Interviewer: The starting design is an antibody Fv against a cupin domain protein from Legionella.

Target: MKISLKHQTTEHSNAPSCKVSEHHLNDPMMDCAIAKISGRYPETRRVVNLQCNELVYVFQGEGKVVVNHMEHKLSAGDAVLIEAGEKYYWEGDMQLFISCRPAWSMEQHQLVD

Starting design: VH: QVQLQESGPGLVKPSETLSLTCTVSGFSVSDNNLHWVRQAPGKGLEWLGVIYNGKGAVYNTPFTSRLTISVDTSKNQFSLKLSSVTAADTAVYYCAREDPELLIHWGQGTLVTVSS VL: EIVLTQSPDFQSVTPKEKVTITCRASQSVFKDLHWYQQKPDQSPKLLIKHASELQSGIPSRFSGSGSGTDFTLTINSLEAEDAATYYCQQSVTVRYTFGQGTKLEIK

Here is the predicted structure of the unmutated complex.
């Protein structure tokens, strides 16, 4: 069993529009984070995970994800799986539960046009 | 000026590892998206994979178990290793630099023959 | 996988003719489709980017059109130097694919 309590998270901003609370479970096969989207993330262009599938659950708010140019409106209770290699961006006012498989790393996450 | 040049053995035996190096100038391998593309004699272009900013690599699906793309930042080179080759891997191999989504700068290509 | 199917595979053409080559995608690639020219013993050369934008230094007789699944490369008045193989390529995801190629030869 691996556990991370709410006071053990590390907080950082990927951008003004994307604040992240990261749970440190130290498992190479999956991870857990909470992201707050306020506006568009990334602010310009798009992002891609080269290796990770990103499972997302919207637990608060509403907005959209745009994956490979297709817009998908989202609200609390919705889930989306973004597969490795897909180019996407978030937009809205949402709080997201995010779990990546395998665990997310910086070198596999890239900004793209 | 941006330049790319492939180098490596022109002949590789079946079941061995094909190893190629792309030497680049005019840009850094650590700040660019760099691709390998091949072309069997008389056939079309086949995308093999990409390395993003010297960090994350993505491979064409049939090659995920046999292909490795890596960089050597100190030599400003990136390389291709393709294991367990057969005659079907005989091709001209190109390295290329991405201008986002576009393959604008290509090396001249190098023929690799897989034969006994 | 996104499959790109070109038509025709081969065409024998006369100088000054209008030539049309098509590329059909197995699913929408939006405008993320690009055209390359490859002359014998040469590396591919980008002609058209984003379906319809002419690359710098490419003659204006080349043009591209389409979006979604159906794309066309047009050479309005063929010149002898245009004898080459032409490829479409998609960049919707990080995994690129090429069409099988269309070879143009001069009659």
């Amino acid at each position: 069993m691996k556990i991370s309590l709410k006071h053990q998270t590390t907080e950082h901003s990927n951008a003004p529009s994307c604040k992240v609370s990261e749970h440190h479970l130290n498992d190479p096969m999956m991870d857990c984070a909470i992201a707050k989207i306020s506006g568009r993330y990334p602010e310009t262009r798009r992002v891609v995970n080269l290796q990770c599938n990103e499972l997302v659950y919207v637990f608060q708010g509403e907005g959209k994800v745009v994956v490979n140019h297709m817009e998908h409106k989202l609200s609390a209770g919705d889930a989306v799986l973004i597969e490795a290699g897909e180019k996407y961006y978030w937009e809205g006012d949402m709080q997201l539960f995010i779990s990546c498989r395998p665990a997310w790393s910086m070198e596999q996450h890239q900004l793209v046009d | 000026q941006v330049q790319l040049q492939e180098s490596g053995p022109g002949l590789v035996k079946p079941s061995e590892t094909l190893s190629l190096t792309c030497t680049v100038s005019g840009f850094s391998v650590s700040d660019n998206n760099l691709h390998w593309v091949r072309q069997a004699p008389g056939k079309g272009l086949e995308w093999l994979g990409v390395i993003y900013n010297g960090k994350g690599a993505v491979y064409n699906t049939p090659f995920t178990s046999r292909l490795t793309i890596s960089v050597d930042t100190s030599k400003n080179q990136f390389s291709l290793k393709l294991s367990s080759v057969t005659a079907a891997d005989t091709a001209v191999y190109y390295c290329a630099r991405e201008d986002p989504e576009l393959l604008i700068h290509w090396g001249q290509g190098t023929l690799v023959t897989v034969s006994s | 996988e996104i499959v790109l199917t070109q038509s025709p595979d081969f065409q024998s053409v006369t100088p000054k003719e209008k030539v049309t080559i098509t590329c059909r995608a197995s699913q929408s690639v939006f405008k993320d489709l690009h055209w390359y020219q490859q002359k014998p013993d040469q590396s591919p050369k980008l002609l058209i980017k984003h379906a319809s934008e002419l690359q710098s230094g490419i003659p204006s007789r080349f043009s591209g059109s389409g979006s979604g699944t159906d794309f066309t490369l047009t050479i309005n008045s063929l010149e002898a130097e245009d004898a080459a193989t032409y490829y479409c390529q998609q960049s919707v995801t990080v995994r690129y694919t090429f069409g099988q190629g269309t070879k143009l030869e001069i009659k």

How does it sit on the target?

Designer: The interfaces are model-generated and the binding effects are predicted from them, so neither is measured. Numbering runs sequentially along each chain. H: and L: mark the antibody's heavy and light chains, and target residues have no prefix.

In CDR-H2, H:Y52 rests against target L50 and Q110, H:N53 hydrogen-bonds to Q110, H:K55 lies against E107, and H:V58 meets L50. In CDR-H3, H:P100 contacts D113, while H:E101 forms salt bridges with R46 and K87. In CDR-L1, L:F30 covers N68, H69 and M70, and L:D32 hydrogen-bonds to H69. In CDR-L3, L:S91 makes a backbone hydrogen bond to K87, L:V92 touches N68, and L:V94 sits against V48 and G85, pairing backbones with G85.

Interviewer: The first trial is L:V92->E, at the valine against target N68. Is the variant predicted to lose affinity?

Designer: Yes, predicted affinity is lost, and the starting design remains the parent, meaning the best so far. The variant has no reliable placement. A likely reason is that glutamate is costly to pull out of water into a spot where a nonpolar side chain sits.

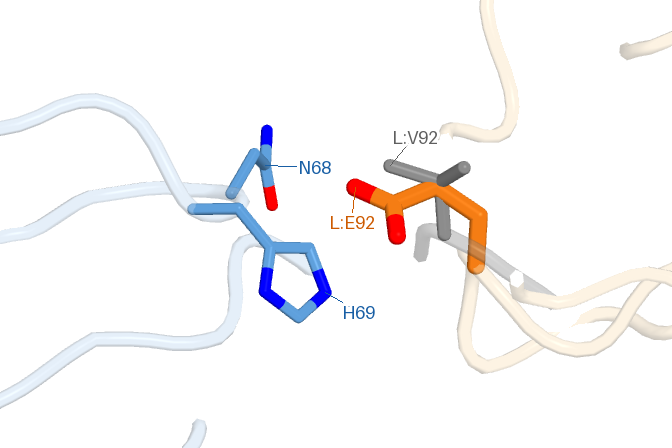
L:V92->E near target N68 and H69, with the old side chain gray, the new one orange and target residues blue. These views use one predicted model apiece and draw its polar contacts as dashes; some don't hold up in repeat predictions, and the text doesn't count them.

Interviewer: L:R95 only grazes target A84. Does modelled binding survive L:R95->L intact?

Designer: No, it is predicted to weaken, and the bound arrangement is uncertain. So faint a contact doesn't explain the loss. The arginine may matter through its charge or by supporting its own loop.

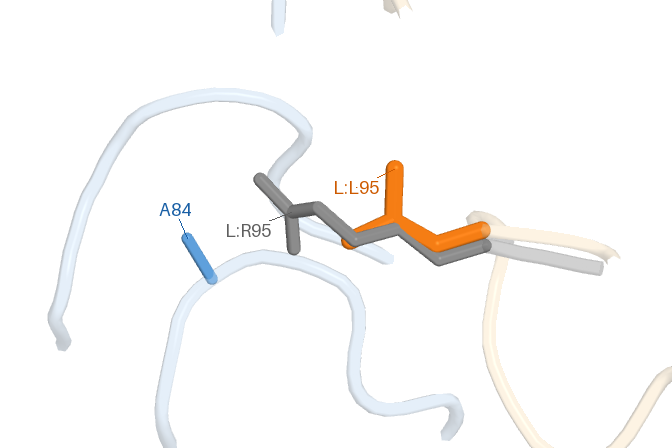
L:R95->L beside target A84.

Interviewer: H:G56 just brushes target L50 and E107. H:G56->V: keep or toss, binding-wise?

Designer: Keep; predicted binding improves, and this becomes the parent. The valine nestles against target L50, Q51, E107 and Q108. Glycine has no side chain, so valine probably fills vacant space, meeting the leucine and the carbon stretches of the polar side chains around it.

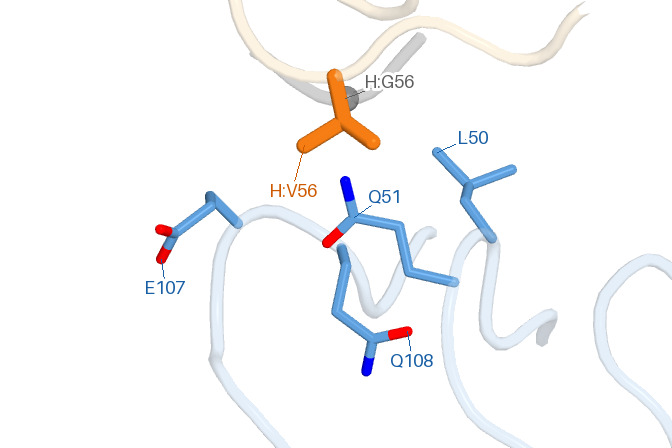
H:G56->V among target L50, Q51, E107 and Q108.

Interviewer: H:V56->L lengthens that side chain against the same neighbours. Relative to the parent, is it a tighter or a looser binder?

Designer: Far looser in the prediction, with no trustworthy pose. Leucine reaches farther and branches one carbon later, so it may crowd a space that accommodates valine.

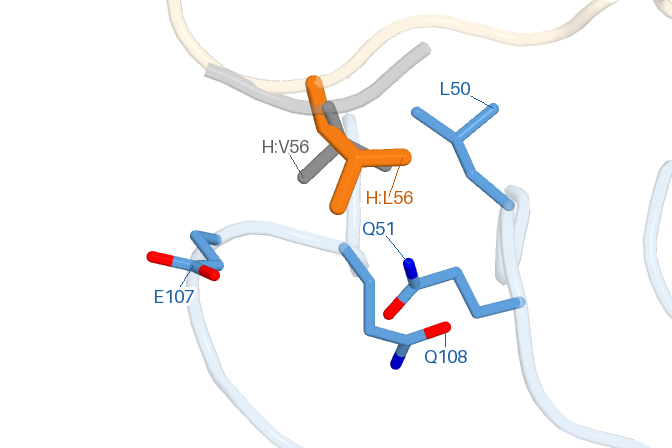
H:V56->L with target L50, Q51, E107 and Q108.

Interviewer: H:Y52 lies against target L50 and Q110. Does the H:Y52->T variant lose affinity?

Designer: Yes, a large loss is predicted, and its contacts can't be assigned with confidence. Threonine has a hydroxyl too, but it presumably lacks the reach and broad surface that let the ring span both target residues.

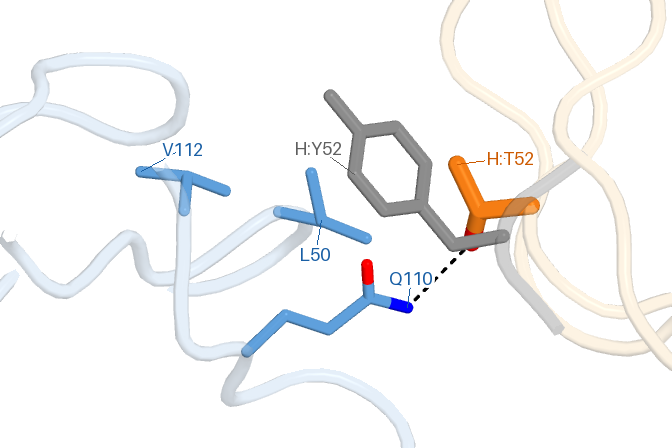
H:Y52->T near target L50, Q110 and V112.

Interviewer: Back to H:V56, set among target L50, Q51, E107 and Q108. Does binding survive H:V56->T intact?

Designer: No, computed binding weakens. Threonine still touches L50, Q51 and Q108, and it hydrogen-bonds to the backbone of E107. Its shape is close to valine's, which suggests that the new bond doesn't repay the cost of burying a hydroxyl in place of a methyl group.

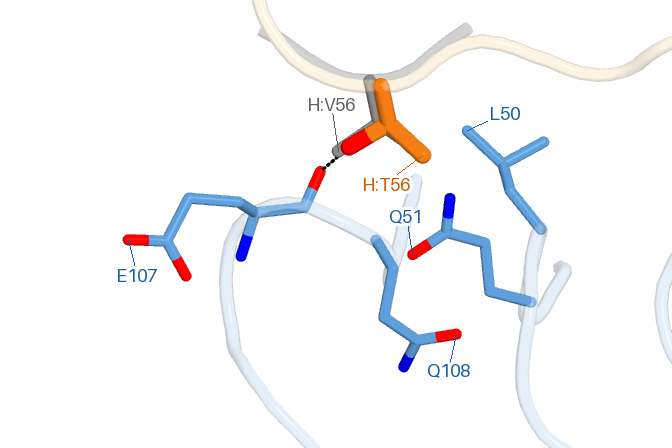
H:V56->T amid target L50, Q51, E107 and Q108.

Interviewer: H:P100 leans on target D113. H:P100->G: keep or toss?

Designer: Either. Predicted binding is about the same, and the parent retains proline. Glycine hardly reaches D113, while H:E101 picks up a salt bridge to target K87, seen at the start but absent from this parent's model. Those changes may offset each other.

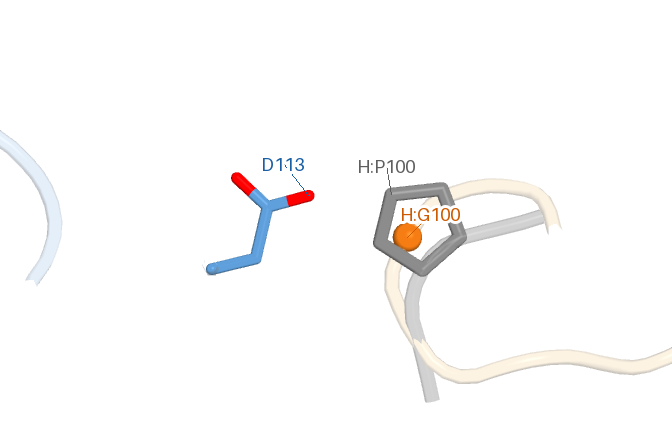
H:P100->G beside target D113.

Interviewer: L:D32 hydrogen-bonds to target H69. Is the L:D32->H variant tighter or looser than the parent?

Designer: Much looser, by prediction, and no dependable complex emerges. Aspartate is a compact, negatively charged acceptor, well suited to a histidine partner. A bulkier, mostly neutral ring probably disrupts that pairing.

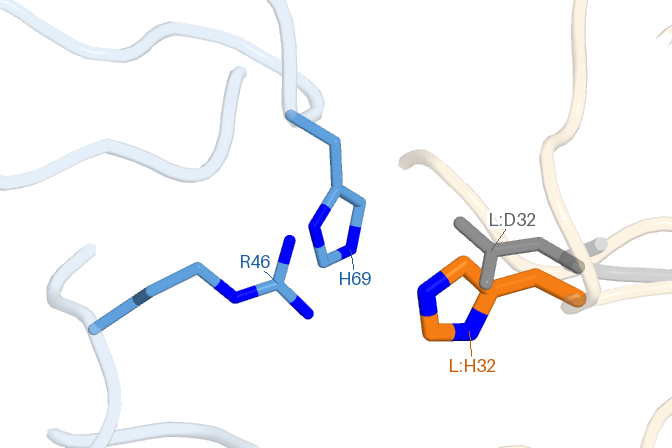
L:D32->H near target R46 and H69.

Interviewer: H:Y52->E puts an acid where the ring meets target L50 and Q110. Is affinity lost?

Designer: Yes, predicted affinity falls sharply, and the variant's placement is unresolved. It likely pays both for removing the aromatic surface and for bringing a charge up to the nonpolar L50.

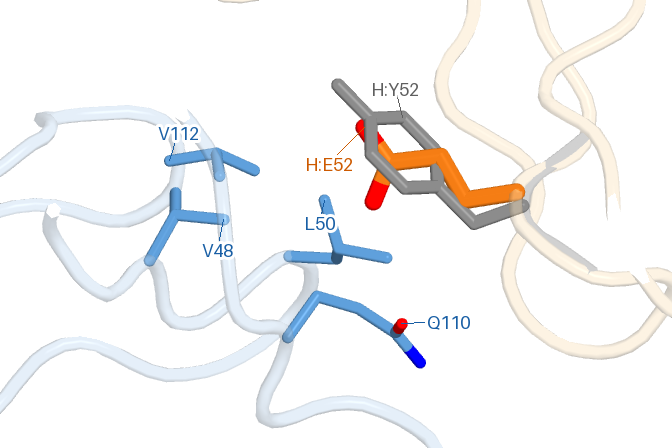
H:Y52->E laid onto the parent's pose, with target V48, L50, Q110 and V112.

Interviewer: L:S91 bonds to target K87 through its backbone. Does binding survive L:S91->N intact?

Designer: Yes, and it is predicted to improve, so asparagine joins H:V56 in the parent. The backbone bond persists. Elsewhere, H:P100 loses its packing on target D113, and H:E101 gives up its salt bridge to R46 and settles against D113 despite their like charges. These contacts don't explain the gain; an indirect effect on how the loops sit is possible.

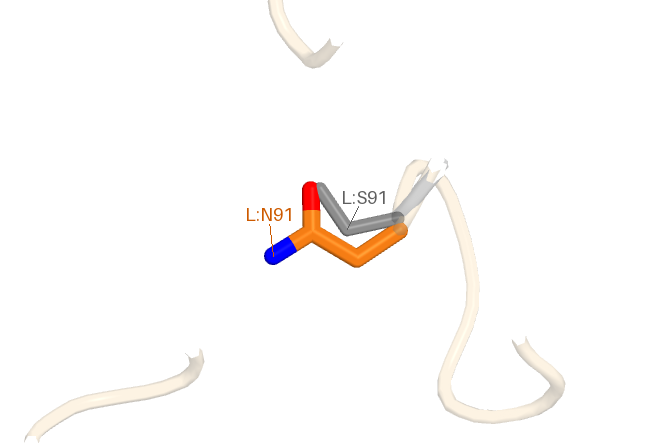
L:S91->N, with no target residue close enough to be drawn.

Interviewer: In this parent, H:K55 only skims target E107. H:K55->N: keep or toss?

Designer: Either. Modelled binding is essentially unaffected, so lysine stays. Asparagine makes fuller contact with E107 but has no charge, which suggests that attraction between lysine and that glutamate contributes little.

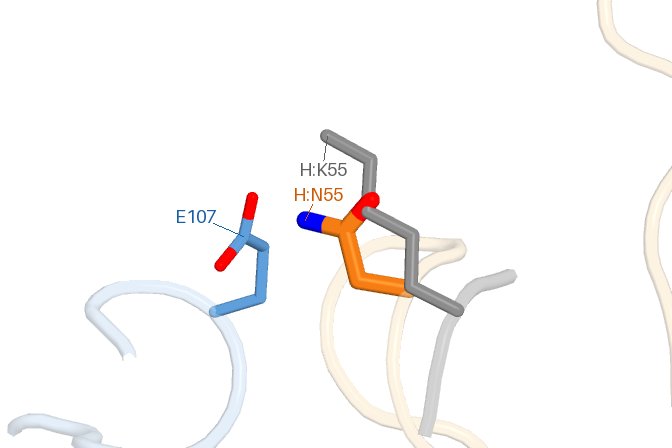
H:K55->N beside target E107.

Interviewer: H:Y52->H offers a different ring in place of the tyrosine on target L50 and Q110. Tighter or looser than the parent?

Designer: Looser, as computed. Histidine holds on to L50 but loses Q110. The drop is milder than those for threonine and glutamate, consistent with a smaller ring doing part of tyrosine's job.

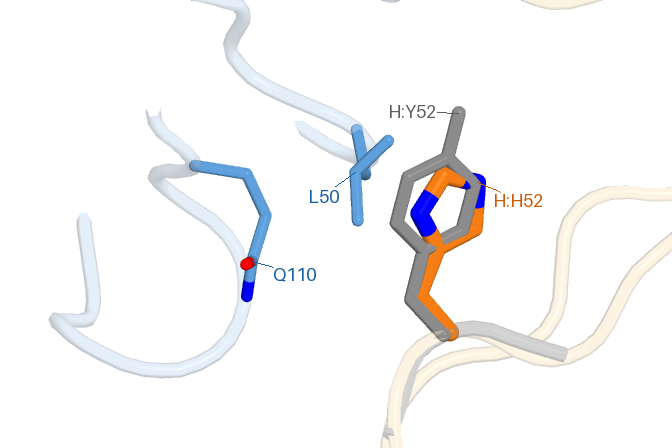
H:Y52->H with target L50 and Q110.

Interviewer: L:V92 still rests on target N68. Does the L:V92->L variant lose affinity?

Designer: No, it gains predicted affinity, and leucine is carried forward into the parent. Its partner is still N68, so the larger nonpolar side chain may simply cover that residue better. That reading also fits the loss with glutamate, which adds length but brings a charge.

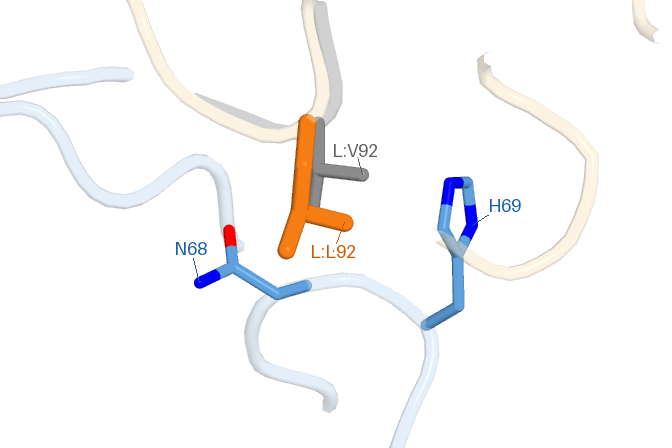
L:V92->L near target N68 and H69.

Interviewer: H:K55 now lies against target E107. Does binding survive H:K55->Q intact?

Designer: Yes, it is predicted to stay about level, and the parent is unchanged. Glutamine lies against E107 as well. As with asparagine, a neutral polar side chain seems to serve as well as lysine.

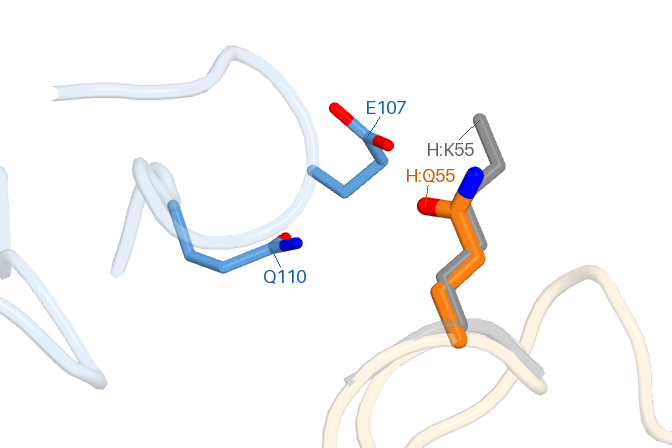
H:K55->Q near target E107 and Q110.

Interviewer: H:V58 contacts target L50. H:V58->M: keep or toss, binding-wise?

Designer: Either. Expected binding hardly moves, so valine stays. Methionine maintains the L50 contact and extends to target A84 and G85. The cost of holding its flexible chain still may cancel the benefit of that extra reach.

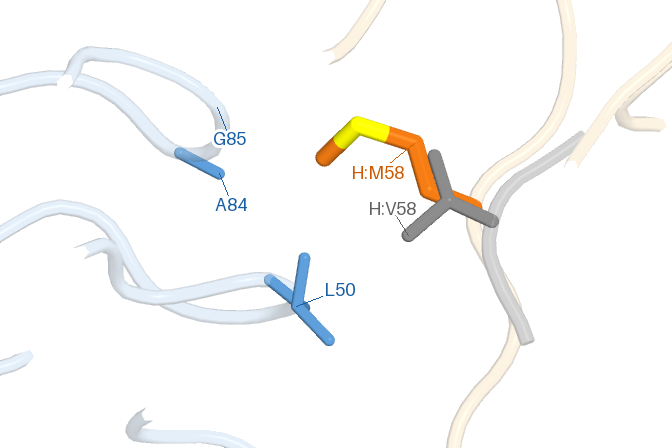
H:V58->M with target L50, A84 and G85.

Interviewer: L:D32 both presses against target H69 and hydrogen-bonds to it. Relative to the parent, is L:D32->S tighter or looser?

Designer: It is predicted to be far looser. Serine loses the hydrogen bond and scarcely reaches H69. Since both a smaller and a larger replacement fare badly, the position probably depends on aspartate's particular length and charge.

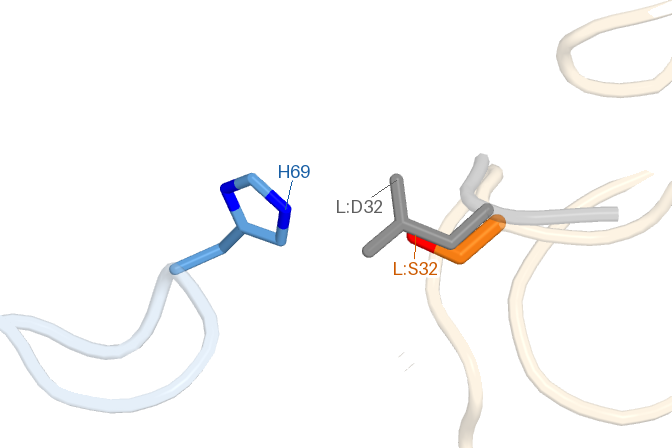
L:D32->S beside target H69.

Interviewer: H:E101 now forms a salt bridge with target K87, touches D113 and hydrogen-bonds to its backbone. Does the H:E101->D variant lose affinity?

Designer: No, predicted affinity is roughly preserved, and the parent keeps glutamate. The shorter aspartate loses the salt bridge and the hydrogen bond, and it sits against D113 with their negative charges close. The contacts don't account for this tolerance, though those bonds may be worth little in competition with water.

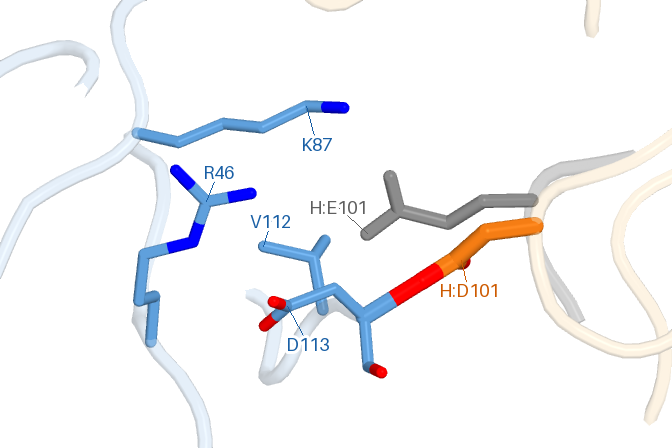
H:E101->D among target R46, K87, V112 and D113.

Interviewer: H:V56 remains tucked against target L50, Q51, E107 and Q108. Does binding survive H:V56->P intact?

Designer: No, predicted binding weakens greatly, and there is no credible pose to inspect. Proline is near valine in size, but it restricts the backbone and removes an amide hydrogen, so it may distort CDR-H2.

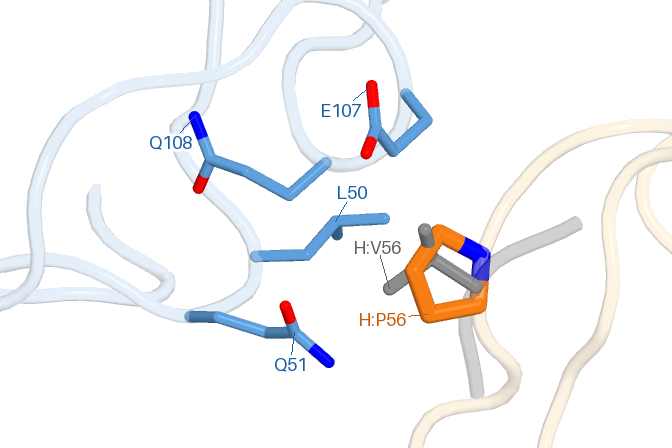
H:V56->P with target L50, Q51, E107 and Q108.

Interviewer: Which design ranks best overall?

Designer: The one carrying the substitutions H:G56->V/L:S91->N/L:V92->L. Its predicted binding is far better than the starting design's, and its interface is modelled with moderate confidence.

Its sequence: VH: QVQLQESGPGLVKPSETLSLTCTVSGFSVSDNNLHWVRQAPGKGLEWLGVIYNGKVAVYNTPFTSRLTISVDTSKNQFSLKLSSVTAADTAVYYCAREDPELLIHWGQGTLVTVSS VL: EIVLTQSPDFQSVTPKEKVTITCRASQSVFKDLHWYQQKPDQSPKLLIKHASELQSGIPSRFSGSGSGTDFTLTINSLEAEDAATYYCQQNLTVRYTFGQGTKLEIK

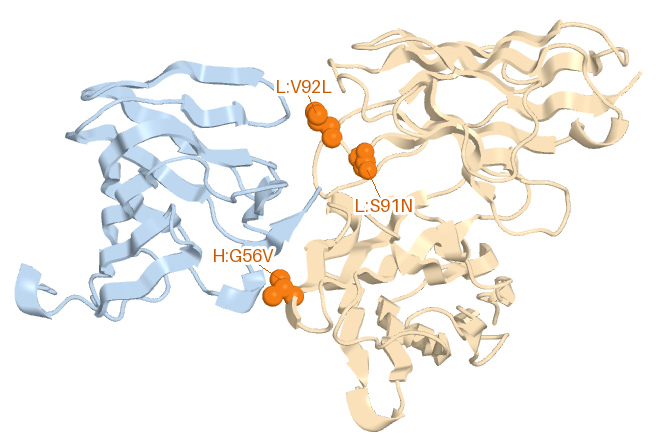
The whole final complex, with the target pale blue, the binder pale orange and side chains that differ from the start as orange spheres.

Interviewer: So what does this target want from a binder?

Designer: The predictions favor close packing around target L50 and a specific polar partner for H69. That means tyrosine at H:52, spanning L50 and Q110, compact nonpolar valine at H:56, and aspartate at L:32. They also favor leucine at L:92 against N68 and, for less clear reasons, asparagine at L:91 and arginine over leucine at L:95. H:N53, L:F30 and L:V94 contact the target too, but no trial tests their importance.

There is latitude at H:55, H:58, H:100 and H:101, where the substitutions tried leave predicted binding about level even as contacts come and go. The predictions argue against shrinking or charging H:52, replacing the acid at L:32, or putting an acid at L:92. At H:56, they disfavor leaving the space empty or filling it with something longer, more polar or more backbone-restricting than valine.